Changes to a minibinder against an Actinomycetes cyclase/dehydrase

The binder covers a patch of a cyclase/dehydrase from Actinomycetes that includes one face of a helix, a loop rich in proline and phenylalanine, the end of a strand and a glutamine-bearing loop. The helix face is hydrophobic around an exposed phenylalanine and becomes polar further along, with histidine, glutamine, lysine and asparagine side chains.

Target sequence, possibly a single domain of the protein: MTFEISLRIHRPPAEVFAYVADFRNMPRWYQAVERVTATTTTATGKGAQFSMVRSLPGGSARNDVEVTAYTPGEEVAFSSTSGPTPFRYHYLIEPIPGGTRLTLNGQISGAGLPGPFANFDKFAEHLFKQGMNKNLNTLKRILHRDAEET

Starting sequence of the 93-residue minibinder: MSVLEVLERFERDPELKSAAIFLKWEYRLLRKRGYTDREAVDDLREDAESLREAAKEFPPVDGPLGPGGFVRNMEKILEKLEEVVREEERRRR

Predicted starting complex, target first:
């Protein structure tokens, strides 16, 4: 099962893409992500791999992550290849009047979580969607602030 | 008792443990973002309200491992957290 979040960012698509597609930026806007470290020599493009450390209920967890789609200026996607709460995220970047529409399609399992989340994926997905909404609003604020400073 | 101490106490209660673990996790993230205890507890309550609506899409399952029971346990813990925050607010005056 999947969820979708879409938001408008008053920045050029190329700038939104460049920030989102550099996963080392994640700890700045994705609060549950503690660290991201490239594990392949090439840290961009399809097939690039990362180690991601996340704060989860019950403690820190590690995921190996691979970029599964990459079209400069338009899209980037990645999937976990190890660790709890297997996930897939697809970011679509589209030009609109006055800026960019950023659309996230996400899929995340509750596997490895306590309580109902391991057995009720839609319930777990709802919770992760709420946190991702907060994360994406932080991302938007960062991109807007950085523009004012240039 | 602080908000974190209350959450840790409920984490030891078999019935409330799952909800307490989850609320503690979110609380710590909110504090890391700079939320005050008032702001954090209010945000957690909004999350519980949203989950209450989502729980309606599942068959009733008794106990803390079903969506409805989990949300009820969140709400119970949040009532205690509200008491803690109100006491903190009184002490500042």
């Amino acid at each position: 099962m999947t969820f979708e979040i879409s938001l408008r960012i008053h920045r050029p698509p190329a700038e939104v893409f460049a920030y989102v597609a550099d996963f080392r930026n994640m700890p700045r806007w994705y609060q549950a992500v503690e660290r991201v470290t490239a594990t392949t020599t090439t840290a961009t493009g399809k097939g690039a791999q990362f180690s991601m450390v996340r704060s989860l209920p019950g403690g820190s967890a590690r995921n190996d992550v691979e970029v599964t789609a990459y079209t400069p200026g338009e899209e980037v996607a990645f999937s976990s290849t190890s660790g709890p709460t297997p996930f897939r995220y697809h970011y679509l970047i589209e030009p609109i009047p006055g800026g960019t529409r950023l659309t996230l399609n996400g899929q995340i399992s509750g596997a490895g979580l306590p309580g109902p989340f391991a057995n009720f994926d839609k319930f777990a997905e709802h919770l992760f969607k709420q946190g991702m909404n907060k994360n994406l609003n932080t991302l938007k604020r960062i991109l807007h602030r950085d523009a004012e400073e240039t | 008792m602080s908000v974190l101490e209350v959450l840790e106490r409920f984490e030891r209660d078999p019935e409330l443990k799952s909800a307490a673990i989850f609320l503690k996790w979110e609380y710590r993230l909110l504090r890391k973002r700079g939320y005050t205890d008032r702001e954090a507890v209010d945000d957690l309550r909004e999350d519980a309200e949203s989950l209450r609506e989502a729980a309606k899409e599942f068959p009733p399952v008794d106990g803390p491992l079903g969506p409805g029971g989990f949300v009820r346990n969140m709400e119970k813990i949040l009532e205690k957290l509200e008491e803690v925050v109100r006491e903190e607010e009184r002490r500042r005056r």

All structures and binding effects here are model predictions, so experiments might show something different. Each variant is made from, and compared with, the best design so far, called the reference. The starting design is the first reference, and all changes are to binder residues.

Leu65Asp changes a residue in the loop between binder helices 3 and 4, where the leucine rests against target Gly115. Taken alone, this variant is predicted to bind about as tightly as the reference, which stays. The aspartate only grazes target Gly115 and Pro116, suggesting that the leucine contact contributes little.

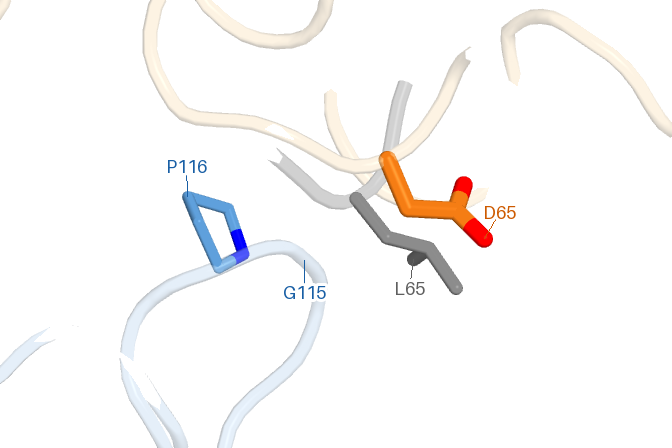
Leu65Asp beside target Gly115 and Pro116, with the old side chain in gray, the new one in orange and target residues in blue. These views use one predicted model apiece and draw its polar contacts as dashes; the description keeps to bonds found in a majority of the models.

Glu57Ser+Phe70Leu replaces a helix 3 glutamate that forms a salt bridge with target Lys122, and a helix 4 ring lying against target Pro116, Phe117 and Phe123. With both in place, modelled binding is about the same, and neither is kept. Ser57 loses the bridge, while Leu70 reaches the same hydrophobic residues as the ring. Elsewhere, binder Trp25, Leu30 and Lys32 pick up contacts with target Leu127, Lys134 and Gln31, respectively. Leucine appears an adequate stand-in, though those gains could mask a cost.

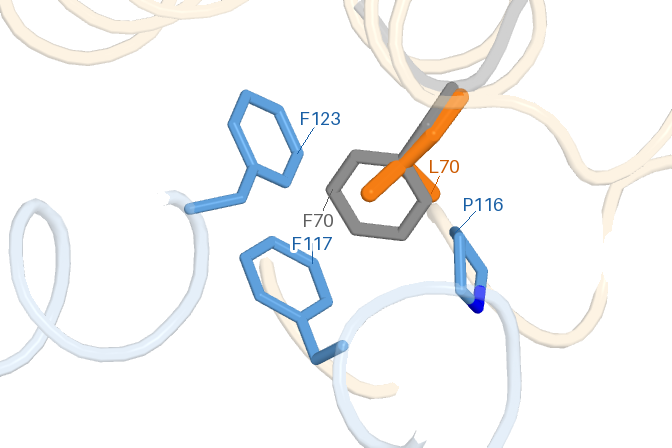
Phe70Leu with target Pro116, Phe117 and Phe123.

Trp25His+Leu29Thr alters helix 2. The tryptophan lies along target Ser55, Leu56 and Pro57 and hydrogen bonds to Ser55, while the leucine touches target Gln31 and Ala32. With this pair, the predicted association seems to deteriorate, so the reference stands. His25 keeps the tryptophan's partners and hydrogen bonds, but Thr29 loses target Ala32, and binder Ile21 leaves target Pro57. The smaller side chains probably cover this surface less fully.

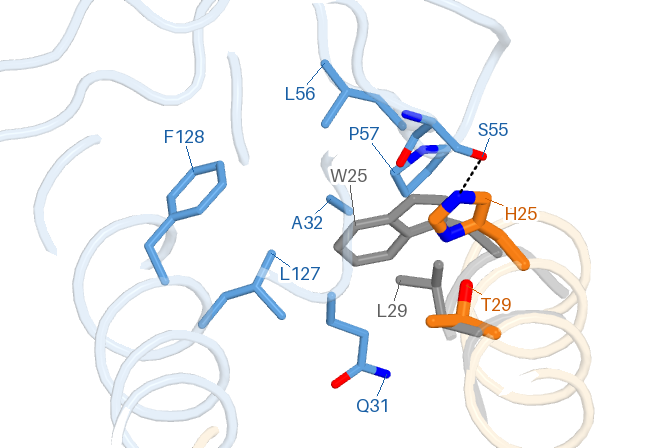
Trp25His+Leu29Thr near target Gln31, Ala32, Ser55, Leu56 and Pro57.

Leu29Lys+Pro64Ala+Phe70Ala changes the leucine beside target Gln31 and Ala32, a loop proline that brushes target Pro116, and the ring on target Pro116, Phe117 and Phe123. Should these changes be made, recognition of the target is expected to deteriorate sharply, and they are dropped. The binder cannot be placed reliably, so there are no new contacts to read. Stripping position 70 down to a methyl group plausibly leaves a hydrophobic gap, but the other changes may share the blame.

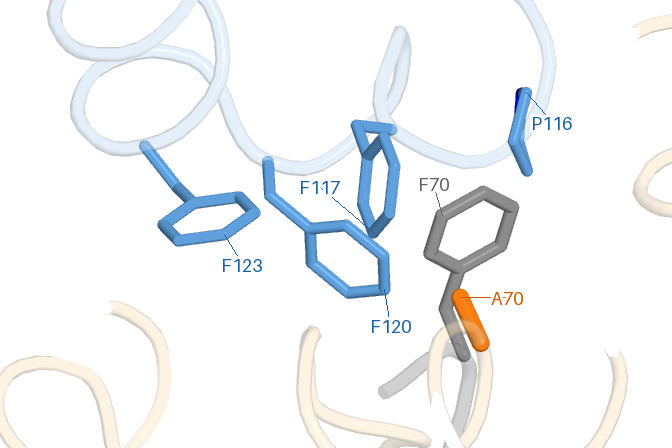
Phe70Ala with target Pro116, Phe117, Phe120 and Phe123.

Trp25Phe+Lys32Ser replaces the tryptophan on target Ser55, Leu56 and Pro57, along with a helix 2 lysine that has no lasting target contact. The variant shows poorer predicted binding and is set aside. Phe25 covers the same residues without hydrogen bonding to target Ser55, and Ser32 stays out of contact. Together with the histidine variant, this suggests that position 25 benefits from both a large ring and a hydrogen bond donor.

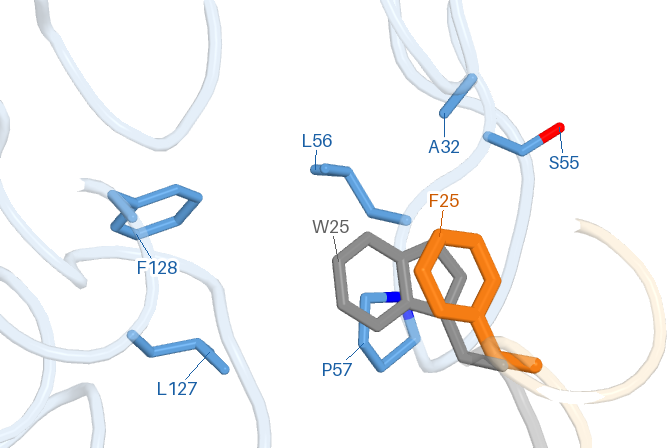
Trp25Phe among target Ser55, Leu56, Pro57 and their neighbours.

Leu30Phe+Ser50Gly+Glu57Arg changes a helix 2 leucine with no settled partner, a helix 3 serine hydrogen bonded to target His126 and Gln130, and the glutamate paired with target Lys122. The computed change in binding is essentially none, and the reference remains. Phe30 meets target Gln31, Gly50 bonds to target His126 through its backbone, and Arg57 finds no partner. Binder Asp43 also loses its salt bridge to target Lys134. Either these losses are minor or the new contacts offset them.

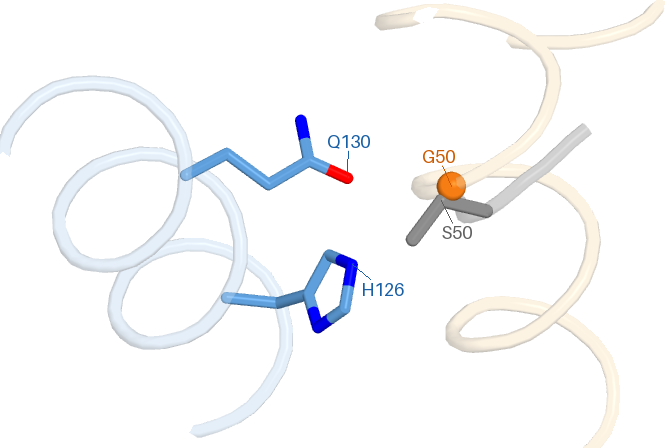
Ser50Gly with target His126 and Gln130.

Phe22Thr+Leu29Thr+Leu30Trp lies entirely in helix 2. Phe22 touches target Phe117 and Leu127, Leu29 touches target Gln31 and Ala32, and Leu30 has no regular contact. On its own, this variant may well bind as tightly as the reference, by prediction, and it is not adopted. Thr22 keeps the ring's partners, Thr29 keeps only target Gln31, and Trp30 leans on target Lys134. Binder Trp25 and Asp47 gain packing, while Ser50 loses its bond to target His126. Added bulk at position 30 may compensate for the smaller threonines.

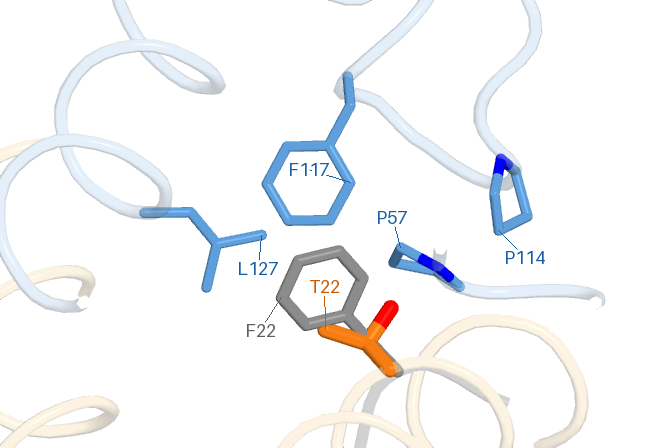
Phe22Thr with target Pro57, Pro114, Phe117 and Leu127.

Arg33Ile+Leu51Ile+Glu57Gln replaces a helix 2 arginine that touches target Gln31 and hydrogen bonds to target Asn135, a helix 3 leucine against target Phe123 and His126, and the glutamate bridging to target Lys122. With these in place, predicted binding is weaker than for the reference, which is retained. Ile33 keeps target Gln31 but loses the hydrogen bond, Ile51 shifts from target His126 to Leu127, and Gln57 disengages. Since earlier variants tolerate losing Glu57, positions 33 and 51 are the likelier causes.

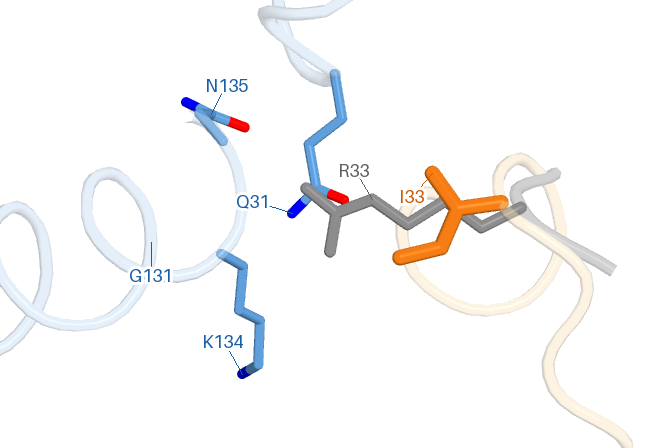
Arg33Ile with target Gln31, Gly131, Lys134 and Asn135.

Leu65Phe puts a ring in place of the loop leucine next to target Gly115. With this change, the modelled association seems to hold, and the reference stays as it is. Phe65 merely skims target Pro116. As aspartate is also neutral here, the position appears largely indifferent to side chain chemistry.

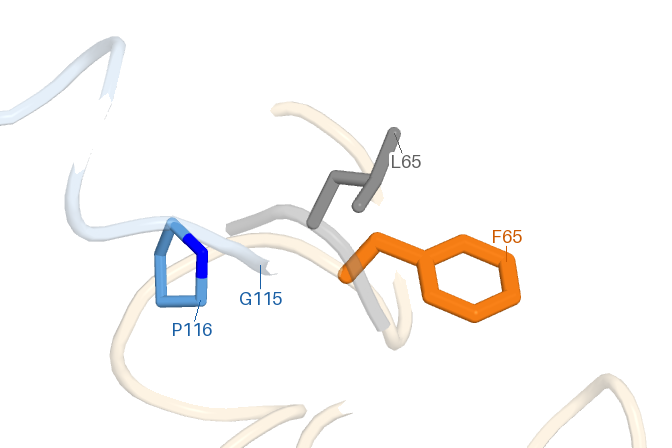
Leu65Phe beside target Gly115 and Pro116.

Ala54Ser+Ala55Gly+Phe70Tyr changes neighbouring helix 3 alanines, the first against target Phe123 and His126 and the second just reaching Phe123, plus the ring on target Pro116, Phe117 and Phe123. Should all three be made, predicted recognition falls steeply, so none is carried forward. No dependable bound structure emerges to explain why. Hydroxyl groups may be costly to bury near target Phe123, and glycine may loosen the helix, but these effects cannot be separated.

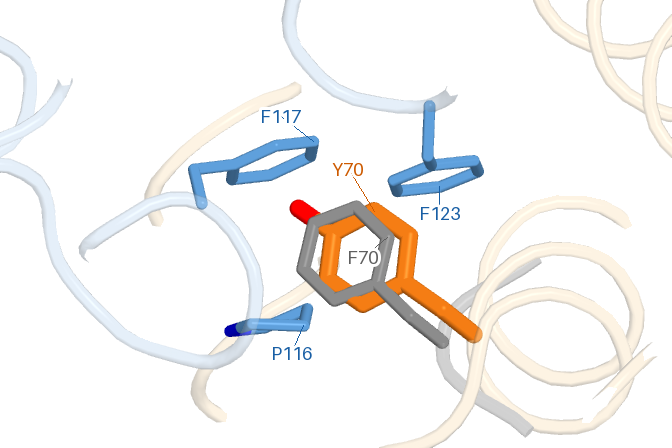
Phe70Tyr with target Pro116, Phe117 and Phe123.

Leu30His+Leu51Asp replaces the unengaged helix 2 leucine and the helix 3 leucine on target Phe123 and His126. The variant shows far better predicted binding and becomes the reference. Asp51 still touches target Phe123 and takes over from binder Ser50 in hydrogen bonding to target His126 and Gln130. His30 rests on target Lys134, and binder Lys32 now bonds to the backbone of target Gln31 and Val33, although binder Phe70 leaves target Phe123. A carboxylate plausibly suits the spot where the target helix turns polar, but neither change is tested alone.

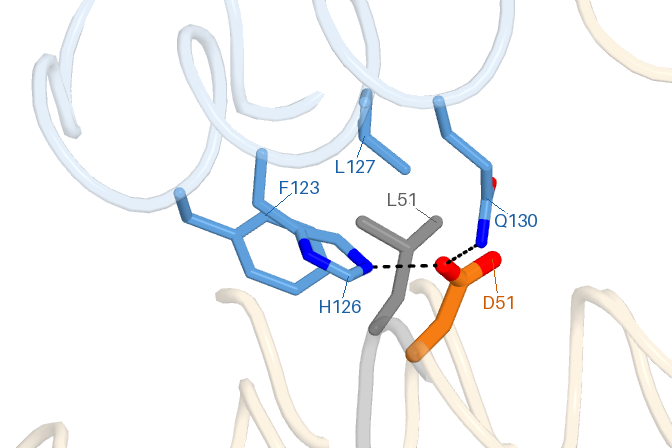
Leu51Asp with target Phe123, His126, Leu127 and Gln130.

Asp47Pro changes a helix 3 aspartate that, in the new reference, forms a salt bridge with target Lys134 and meets target Gln130 through packing and a backbone hydrogen bond. The computed change in binding is a decrease, so the aspartate stays. Pro47 hardly reaches either residue. Binder His30 slips off target Lys134 and Lys32 off target Gln31, and new hydrogen bonds from binder His30, Arg33 and Ser50 apparently fail to compensate. The lost charge is a likely cause, perhaps along with proline's strain on the helix.

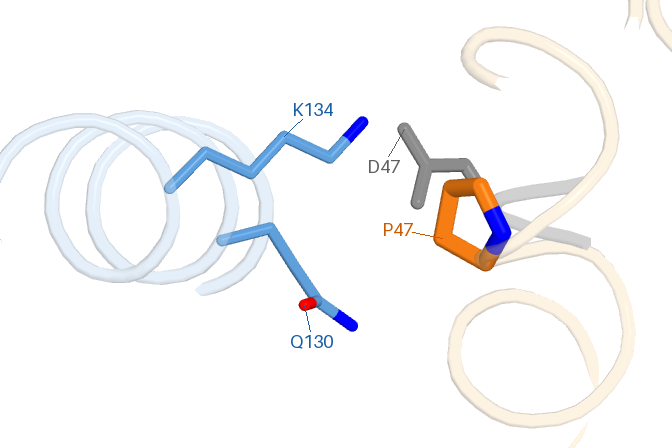
Asp47Pro with target Gln130 and Lys134.

Trp25Ser+Pro67Met replaces the tryptophan along target Ser55, Leu56 and Pro57 and a helix 4 proline against target Phe120 and Phe123. Taken alone, this variant is predicted to bind far less tightly than the reference, and it is discarded. Its position on the target is too uncertain to give contacts. Loss of the large ring would fit the earlier results at position 25, though the methionine may contribute.

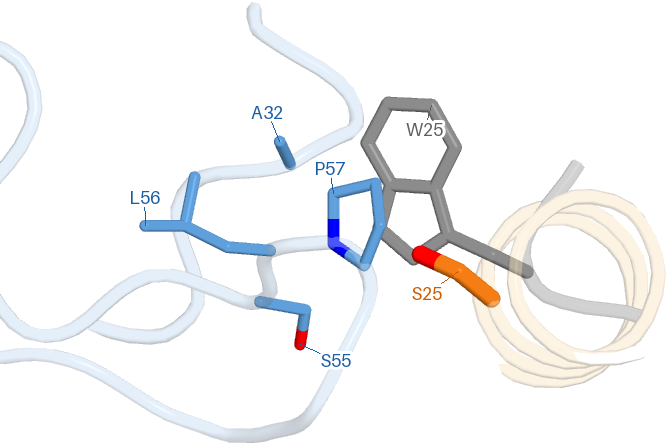
Trp25Ser with target Ala32, Ser55, Leu56 and Pro57.

Asp47Leu puts a hydrophobic residue of similar shape where the aspartate meets target Gln130 and Lys134. With it in place, modelled binding is much weaker, and the reference is unchanged. Leu47 keeps the contacts with target Gln130 but cannot form the salt bridge, and binder Arg33 now sits close to the like charge of target Lys134. Binder Phe22, His30 and Val71 lose packing, while Phe70 regains some. The aspartate probably both holds the lysine and offsets the positive charge around it.

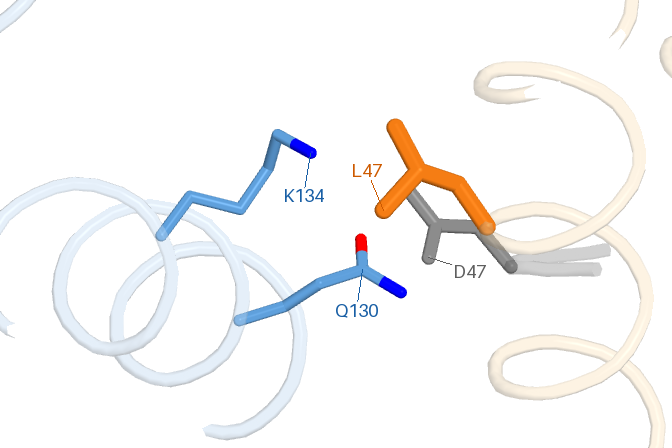
Asp47Leu with target Gln130 and Lys134.

Arg33Gln+Tyr35Asp+Asp47Ser changes the arginine contacting target Gln31, Lys134 and Asn135, a loop tyrosine without a stable contact, and the aspartate on target Gln130 and Lys134. With this set, the predicted association seems to weaken, and it is not kept. Gln33 hydrogen bonds to target Gln31 instead of Asn135, Asp35 remains unengaged, and Ser47 hydrogen bonds to target Lys134, which binder His30 no longer touches. A neutral hydrogen bond may be only a partial substitute for the salt bridge.

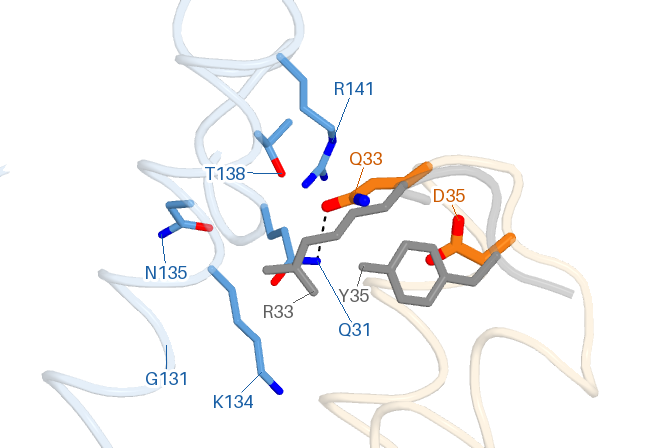
Arg33Gln+Tyr35Asp with target Gln31, Lys134, Asn135, Thr138 and Arg141.

Ala54Phe+Phe58Leu+Leu65Asp changes the alanine on target Phe123 and His126, a loop phenylalanine on target Lys122 and Phe123, and the leucine by target Gly115. Should these be made, recognition is expected to improve, and the variant becomes the reference. Phe54 spans target Lys122, Phe123 and His126, Leu58 stays on Phe123, and Asp65 stays on Gly115. Binder Phe70 also returns to target Phe123. Since Leu65Asp alone is neutral in the starting design, moving the ring from position 58 to 54 is the likelier source of the gain.

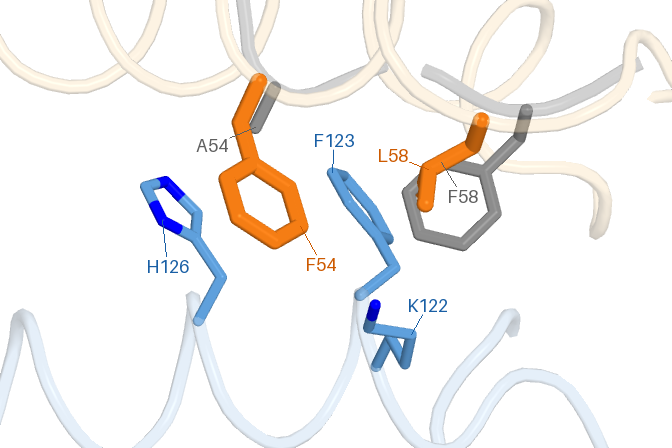
Ala54Phe+Phe58Leu with target Lys122, Phe123 and His126.

Gly66Ala adds a methyl group to a loop residue in faint contact with target Phe120. The variant shows better predicted binding and is adopted. Ala66 now sits against that ring. The methyl probably buries more hydrophobic surface, and alanine may also make the loop less flexible.

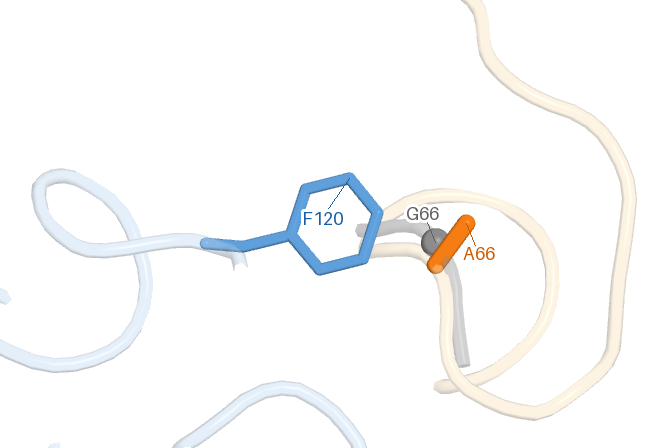
Gly66Ala beside target Phe120.

The best design overall carries Leu30His+Leu51Asp+Ala54Phe+Phe58Leu+Leu65Asp+Gly66Ala. It is predicted to bind far better than the starting design, and its interface is modelled with confidence.

Final sequence: MSVLEVLERFERDPELKSAAIFLKWEYRLHRKRGYTDREAVDDLREDAESDREFAKELPPVDGPDAPGGFVRNMEKILEKLEEVVREEERRRR

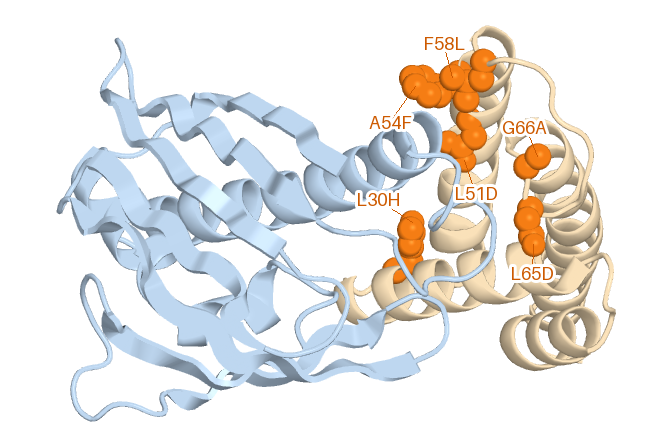
The whole final complex, with the target in pale blue, the binder in pale orange and side chains that differ from the start as orange spheres.

The predictions favor hydrophobic cover over target Phe123, Phe120 and Pro116, supplied by binder Phe54, Leu58, Val61, Ala66, Pro67, Phe70 and Val71. They favor acidic residues along the polar part of the target helix, with binder Asp51 facing His126 and Gln130, and binder Asp43 and Asp47 facing Lys134. On helix 2 they favor tryptophan at position 25 against target Ser55 to Pro57, with His30 on target Lys134, Lys32 reaching the backbone of the target's Gln31 loop, and Arg33 bonded to target Asn135. Binder positions 57 and 65 appear permissive.

The clearest thing to avoid, by prediction, is removing the negative charge at binder position 47. Variants with several changes also argue, less directly, against shrinking Trp25, replacing Arg33 with a neutral residue, cutting position 70 down to alanine, and bringing hydroxyl groups or a helix glycine up to target Phe123.